User: The target is UPF0102 protein JO334_01055 from a Verrucomicrobiota bacterium, and the binder is a 63-residue minibinder.

Target sequence: MDLVRFIDAHLRRSLKRIFFFIRFWPRVAGRRLAPPHLTLGRAGEKIAADYLRRHGFRVLYRNFRSRRGGEIDLVCRDRSEDTLVFVEVKTRTTDAFGPPHAAVVQAQQHRIIRGAKEWLRLLDDPRVRYRFDVVEVLMKPTPRVELIKGAFEMPDDIYW

Starting binder: ETNIEIKVVDLTPDAFAVIFHDKDEGTVEAFIFKKNGDSAELKYKVVDGKLILLSIEVYLAPQ

Structure prediction before any mutation:
């Protein structure tokens, strides 16, 4: 039997219970168990990682954070091109479930670049090939993934 | 033997779920998203065809 169908039915029956009683807890009580990650982004990153693995990538690390504010969603190796890949995951739903946040700003590119420079410094291999990719994940009606290779480049003359 | 099955299901007109079933670990993660911005993350262990809740985290949208 299809376990997913069983889980679907369970979640349908439990939905009001999951959200209804918690809504009456005071915000001061911190009803949210305050994980540092965004739920939609977390789900999208899991979908992106699965996609990349099925398409010739090896996922090396998730959620790399450096002390200087660098942030990389996924660090991968593209085995077909023998290339280290720093991946930003952008996740969207449909308008019927609220707008996805348009998350990519110049500041986010800078954080990714900063993280990549730290990774490359730790790797200490001047011959490594690398690039920056974006993975777009659309959740509904079924998960769809678009890989945008080389979405931006490392700046040439930045002291980083 | 990496077997992760991913499904998106509509629970109601105002809520959907993304379900990750890790067949190797025997676990299920479910992410629920409501139209109003509320979300939840649930983790289960699958034992003898039953779901055992391991954890639940609920995130309420700001007003």
């Amino acid at each position: 039997m299809d376990l997913v169908r069983f889980i679907d039915a369970h979640l349908r029956r439990s939905l009001k219970r999951i959200f209804f009683f918690i809504r009456f807890w005071p915000r001061v009580a911190g009803r949210r168990l305050a994980p540092p990650h965004l739920t939609l982004g977390r789900a999208g990153e899991k979908i992106a990682a699965d996609y990349l693995r099925r398409h010739g990538f090896r996922v090396l690390y998730r959620n790399f954070r450096s002390r200087r504010g660098g942030e990389i969603d996924l660090v991968c190796r593209d085995r077909s091109e023998d290339t280290l890949v720093f991946v930003e995951v952008k996740t969207r739903t449909t308008d019927a479930f609220g707008p996805p946040h348009a998350a990519v700003v110049q500041a986010q590119q800078h954080r990714i670049i900063r993280g990549a420079k730290e990774w490359l410094r730790l790797l200490d291999d001047p011959r490594v090939r690398y690039r920056f990719d974006v993975v777009e994940v659309l959740m509904k009606p079924t998960p769809r993934v678009e890989l945008i290779k080389g979405a931006f480049e490392m700046p040439d003359d930045i002291y980083w | 033997e990496t077997n992760i099955e991913i499904k998106v299901v509509d629970l109601t007109p105002d809520a959907f779920a993304v379900i990750f079933h890790d067949k190797d670990e025997g676990t299920v993660e479910a992410f629920i998203f409501k139209k109003n911005g509320d979300s939840a993350e649930l983790k289960y262990k699958v034992v003898d065809g039953k779901l055992i809740l391991l954890s639940i985290e609920v995130y309420l949208a700001p007003q």

What does the site look like?

Advisor: The binder's strands lie against target helices. One group of side chains meets target L3, I7, L11, L15, I18 and F19. Another meets target T39, A43 and I47, with M139 and P143 in a loop. Charged target residues, including R42, K46 and K140, offer salt bridges. All structures and outcomes here are computed predictions, untested by experiment.

User: If binder mutations E29Y and V58Y are made, is the predicted binding stronger or weaker?

Advisor: Much weaker, so the start remains the working design. Binder Y29 still touches target K46 but cannot form glutamate's salt bridge. Binder Y58 gives up valine's contact with target F19, though it hydrogen-bonds to the backbone of target I18. Either the lost charge or the added bulk could be responsible.

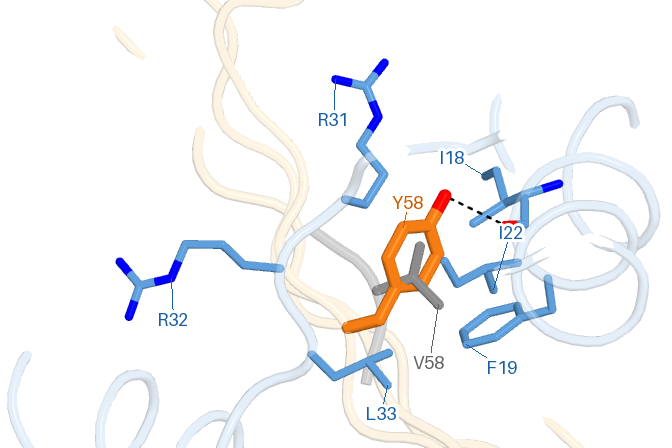
V58Y is shown with the old side chain gray, the new one orange, and target residues including I18, F19 and I22 blue. Here and below, any dashes link polar atoms that lie close in one sampled model; the text counts only contacts that most of the models share.

User: Is predicted binding impaired by A15M with P62E?

Advisor: Not at all; it's enhanced, and both enter the working design. Binder A15 only grazes target L15, whereas the longer methionine lies against target L15 and F19. Binder position 62 has no lasting contact before or after. Better coverage of the hydrophobic patch is a plausible cause, though the mutations aren't separated.

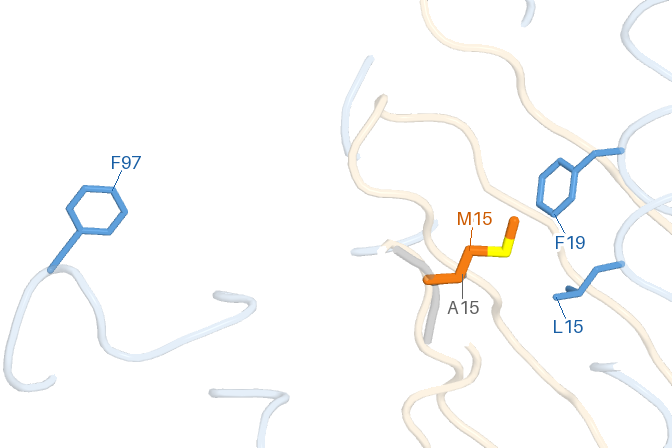
A15M is shown with target L15, F19 and F97.

User: Is the V8A and S39D variant predicted to bind less well than the working design?

Advisor: Yes, far less well, and it is dropped. Binder V8 rests on target P143, and binder S39 hydrogen-bonds to target T39. The variant can't be placed reliably, so its contacts are unknown. Shrinking the valine or putting a charge in place of the hydroxyl may remove needed support.

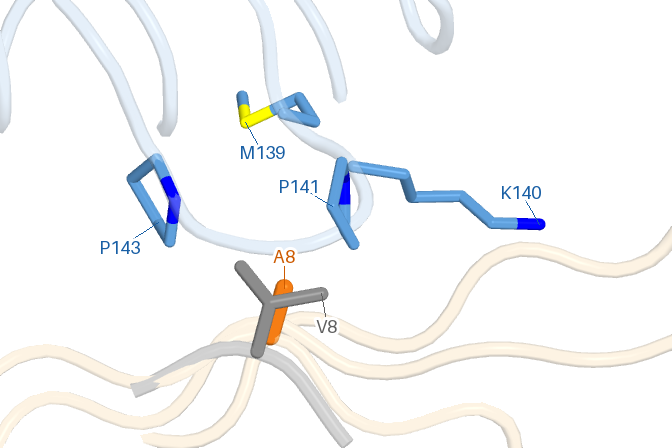
V8A is shown with target M139, K140, P141 and P143.

User: Does G26N with I56K help or hurt in the predictions?

Advisor: Neither, so the working design stays. Neither binder position holds a steady contact beforehand, and the new K56 only brushes target I18. Little changes at the interface, which fits the outcome.

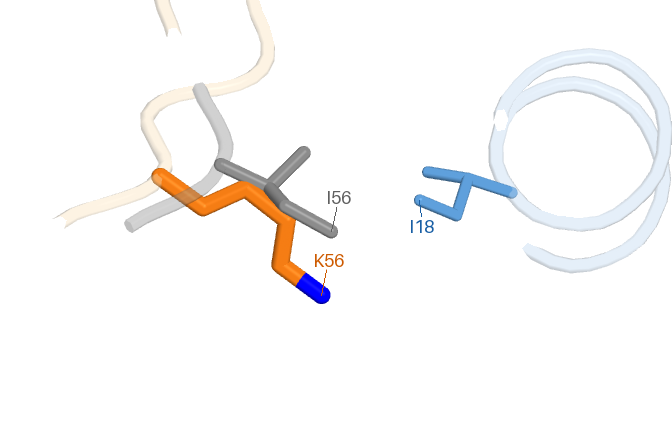
I56K is shown with target I18.

User: Does the V9K and F20V variant show enhanced predicted affinity?

Advisor: No, greatly diminished, and neither is kept. Binder V9 touches target D8, while binder F20 spans target A43, K46 and I47. The variant has no dependable binding arrangement. Valine probably cannot cover the helix surface as the ring does, but the lysine may also contribute.

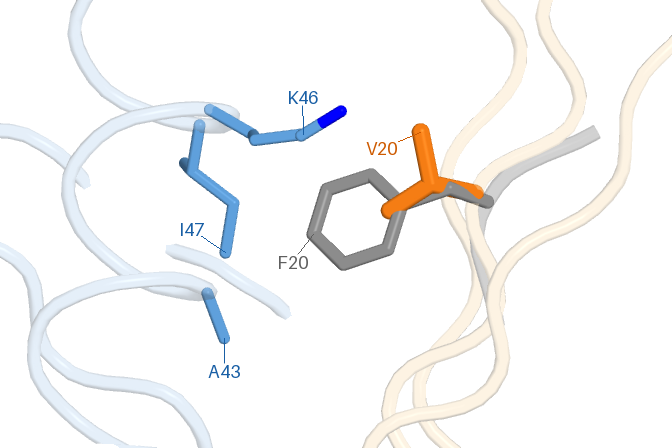
F20V is shown with target A43, K46 and I47.

User: With M15A and A30V, would you expect a stronger or weaker binder?

Advisor: Neither; the prediction is comparable, and the pair isn't adopted. Binder position 15 loses target F19 and scarcely reaches target L15, while binder V30 meets target L11 more fully than alanine does. A hydrophobic loss and gain may cancel, or both may be small.

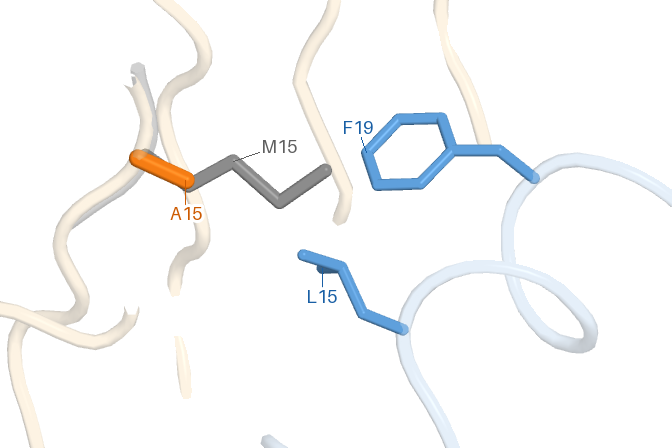
M15A is shown with target L15 and F19.

User: Is modelled binding impaired by M15R with D38F?

Advisor: Yes, severely, so both are discarded. Binder M15 and D38 both touch target F19, and the methionine also meets target L15. The variant's placement is too uncertain to read new contacts. Arginine's charge could suit this nonpolar patch poorly, or the new ring could crowd it.

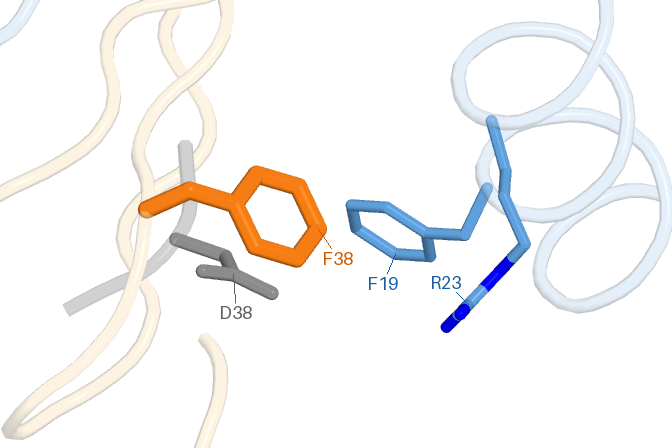
D38F is shown with target F19 and R23.

User: Is the V28A and L60V variant expected to bind less well than the working design?

Advisor: No, it's predicted to bind better, and it becomes the working design. Binder L60 touches target I22, whereas V60 lies against target R31 and L33 and forms backbone hydrogen bonds with target R32 and A34. Binder A28 keeps only a faint contact with target I7. Pairing with the target's strand may outweigh that loss, although neither mutation is tested alone.

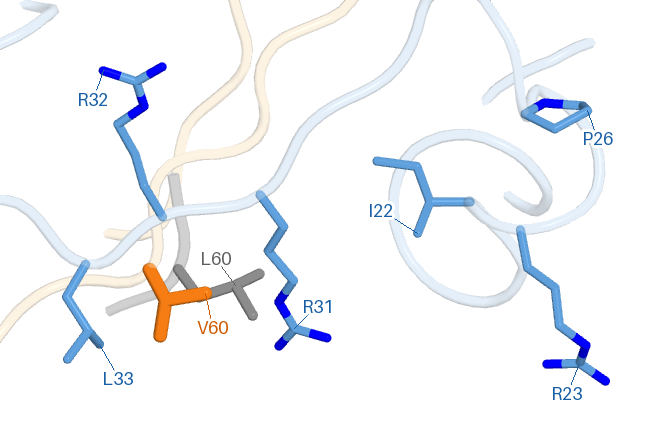
L60V is shown with target I22, R31, R32 and L33.

User: Does A30V with F33I help or hurt predicted binding?

Advisor: It helps, and both are carried forward. Binder V30 offers target L11 more nonpolar surface than alanine. Binder I33 keeps target T39 and L40 but releases A43, while nearby binder F31 regains contact with target T39 and R42. The smaller isoleucine may let that ring settle, though the valine could share the credit.

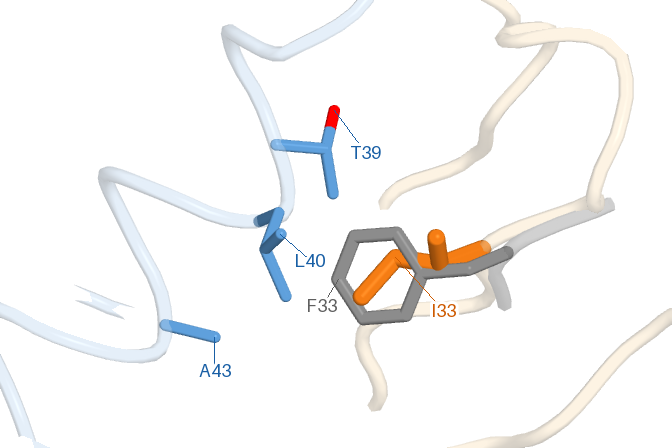
F33I is shown with target T39, L40 and A43.

User: Does the E1G and E57M variant show enhanced computed affinity?

Advisor: No, comparable, and the working design is unchanged. Binder E1 hardly reaches the target, and glycine makes no lasting contact. Binder M57 loses glutamate's salt bridge to target R32 but lies along target G30, R31 and R32. That bridge seems dispensable, at least when a long side chain covers the same stretch.

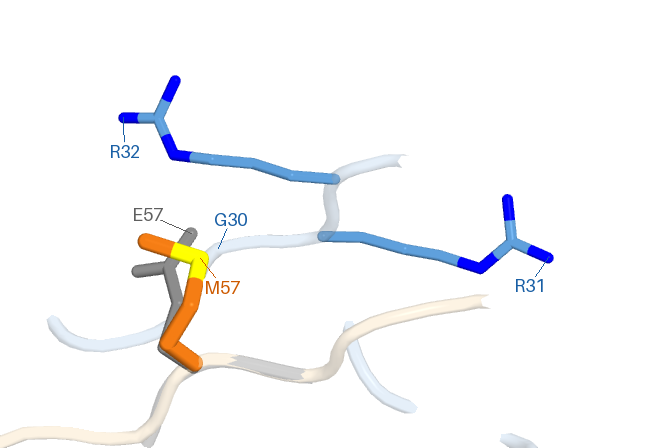
E57M is shown with target G30, R31 and R32.

User: If I33F and V60L are made, is the modelled binder stronger or weaker?

Advisor: Weaker, so I33 and V60 stay. Binder F33 recovers target A43, but binder V18 loses target M139 and binder F31 loses target R42. Binder L60 loses target L33 while keeping the backbone bonds, so those bonds don't require valine. Either larger side chain may disturb the surrounding fit.

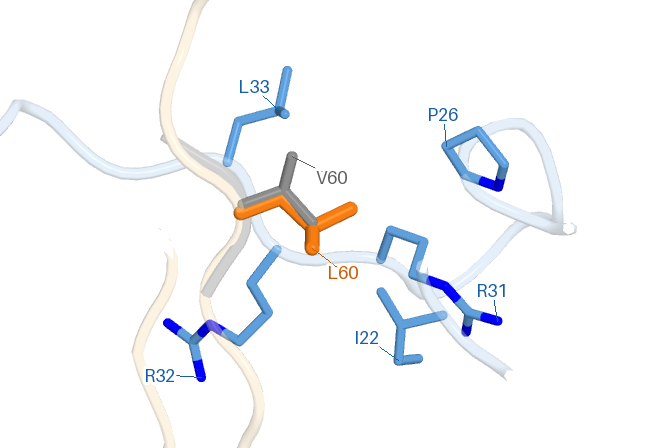
V60L is shown with target I22, R31, R32 and L33.

User: Is predicted binding impaired by V8M with E57I?

Advisor: Yes, impaired, and the pair is set aside. Binder M8 reaches beyond target P143 to K140 and P141, so a wider reach alone doesn't ensure a gain. Binder I57 still touches target R32 but loses the salt bridge and target G30. Since methionine at 57 is tolerated without that bridge, a shape mismatch at either position seems likelier than charge loss alone.

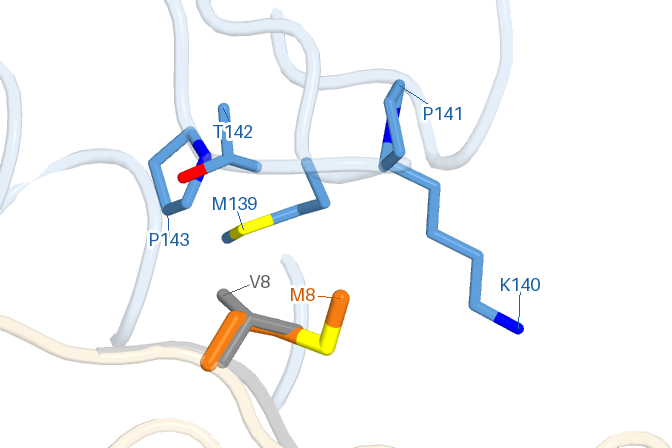
V8M is shown with target K140, P141 and P143.

User: Does the L11I and V58I variant bind less well in the predictions?

Advisor: No, about as well, and it isn't retained. Binder I11 preserves the contact with target L11 and the backbone hydrogen bond to target R12. Binder I58 keeps target I22 and the backbone bond to R32 but loses target I18, F19, G30 and R31. Gains elsewhere, including a salt bridge from binder D38 to target R23, may compensate.

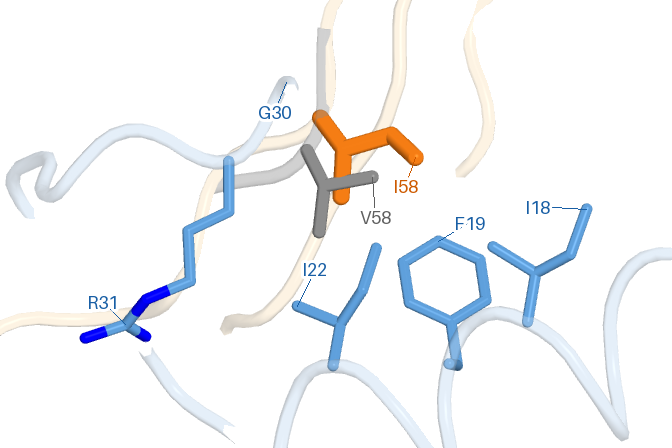
V58I is shown with target I18, F19, I22, G30 and R31.

User: Is E1D with K34A predicted to help or hurt?

Advisor: It hurts, so neither is kept. Binder K34 lies against target F19, probably through its long hydrocarbon stem, and alanine doesn't reach. Binder D1 loses only glancing contacts with target R53 and R54. Because glycine is tolerated at position 1, K34A is the likelier cause, though it isn't isolated.

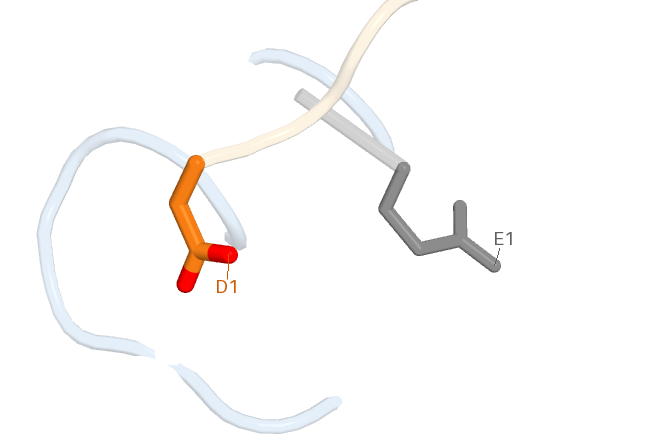
E1D is shown with the old binder laid onto the new pose and no target residue close enough to draw.

User: Does the T12S and Y59F variant show enhanced modelled affinity?

Advisor: No, comparable, and the working design stands. Binder position 12 only skims the target either way. Binder F59 loses tyrosine's hydrogen bond to target R42 but retains target R32, A34 and L38, suggesting that the ring matters more than its hydroxyl.

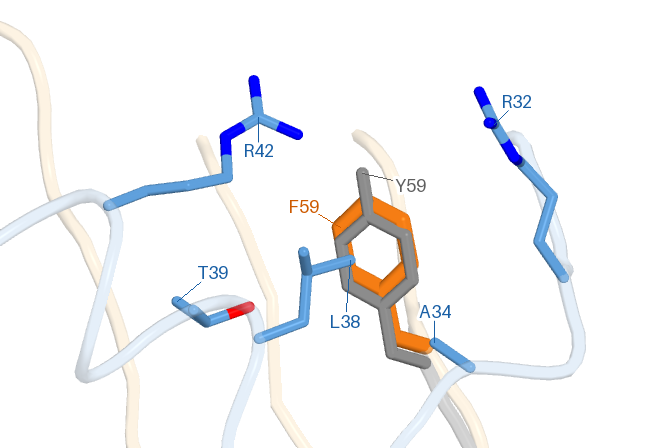
Y59F is shown with target R32, A34, L38 and R42.

User: With E1W and I56S, would you predict a stronger or weaker binder?

Advisor: Neither; about the same, so they aren't adopted. Binder W1 finds no stable partner. In the working design, binder I56 now touches target W25 and A29 and shares a backbone bond with target G30. Serine loses all of these, so this end of the strand pairing appears to contribute little.

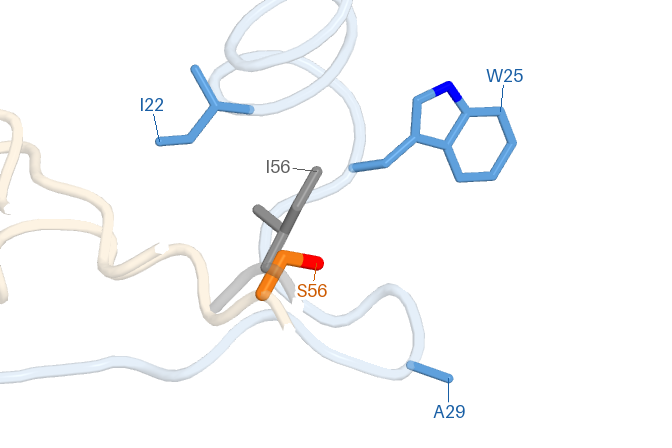
I56S is shown with target I22, W25 and A29.

User: Is computed binding impaired by I32V with V60Y?

Advisor: No, it's preserved, though the working design stays as it is. Binder V32 touches target F19 as isoleucine does. Binder Y60 trades contacts with target R31 and L33 for a hydrogen bond to the backbone of target F19, and the strand pairing survives. A large residue can therefore fit here, perhaps because its hydroxyl finds a partner.

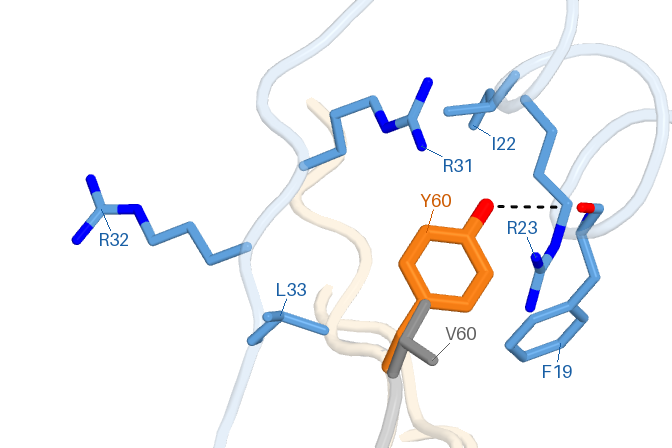
V60Y is shown with target F19, R31, R32 and L33.

User: Is the I33N and V58E variant predicted to bind less well than the working design?

Advisor: Yes, much less well, and it is dropped. Binder N33 keeps target L40 but loses target T39, as does the hydrogen bond from binder S39. Binder E58 retains its backbone bonds and gains a salt bridge to target R31, yet leaves target I18, F19 and I22. The new polar contacts apparently cannot replace the hydrophobic packing lost across these positions.

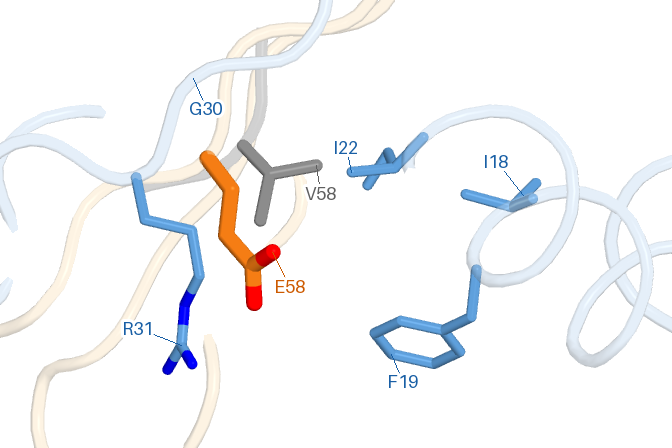
V58E is shown with target I18, F19, I22, G30 and R31.

User: Does I6K with V46F help or hurt expected binding?

Advisor: It hurts in the prediction, and neither is carried forward. Binder K6 gains a salt bridge to target D50, but loses isoleucine's contact with target I47 and brings its positive charge near target R54. Binder F46 touches target L3, as valine does. Lost packing and repulsion at position 6 could explain the result, although the ring may also contribute.

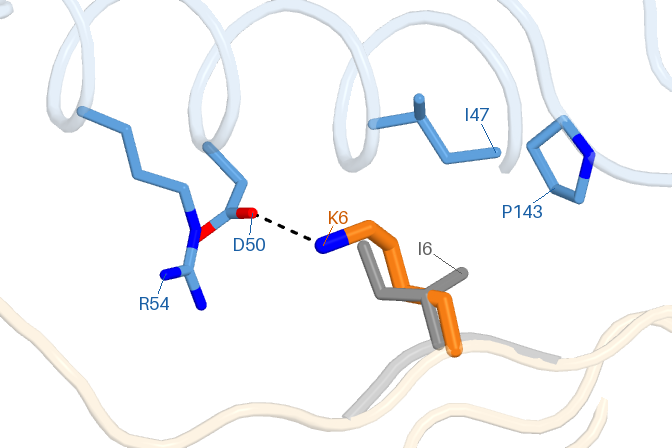
I6K is shown with target I47, D50, R54 and P143.

User: Which design comes out best overall?

Advisor: The one carrying A15M, V28A, A30V, F33I, L60V and P62E. It is predicted to bind far better than the start, with a confidently modelled interface.

Final binder: ETNIEIKVVDLTPDMFAVIFHDKDEGTAEVFIIKKNGDSAELKYKVVDGKLILLSIEVYVAEQ

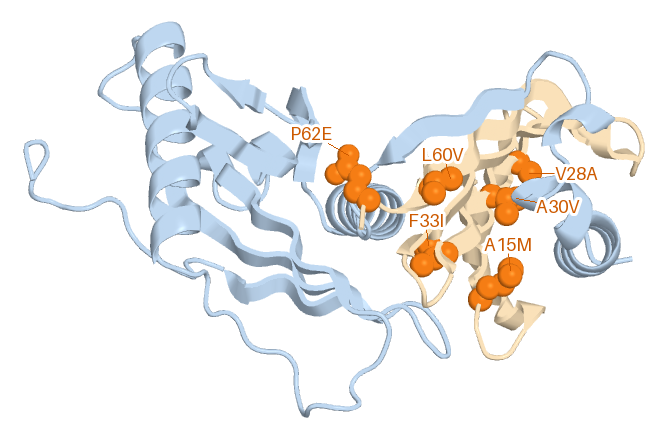
The whole final complex is shown with the target pale blue, the binder pale orange, and side chains that differ from the start as orange spheres.

User: What does this target want from a binder?

Advisor: The predictions favor well-fitted nonpolar side chains against its helices, although paired mutations make each assignment an inference. Around target T39 to I47 and P143, that means binder I6, V8 and I33, with aromatic rings at 20 and 31. Along target L11 to I22, it means binder M15, V30, valine or isoleucine at 32 and 58, and a long side chain such as lysine at 34.

They also favor backbone pairing of binder 58 to 62 with target G30 to A34, with a ring at binder 59 and valine or tyrosine at 60. The best design keeps binder E29 opposite target K46 and binder S39 opposite target T39. Binder positions 12, 26 and 56 tolerate the changes tried, and position 1 appears to matter little.

The predictions argue against placing charged or polar residues at binder 6, 15, 33 or 58, shrinking 8, 20 or 34, and adding much bulk at 8, 33 or 58. Variants that trade hydrophobic contact for a new salt bridge at binder 6 or 58 are predicted to bind less well, so preserve the packing first.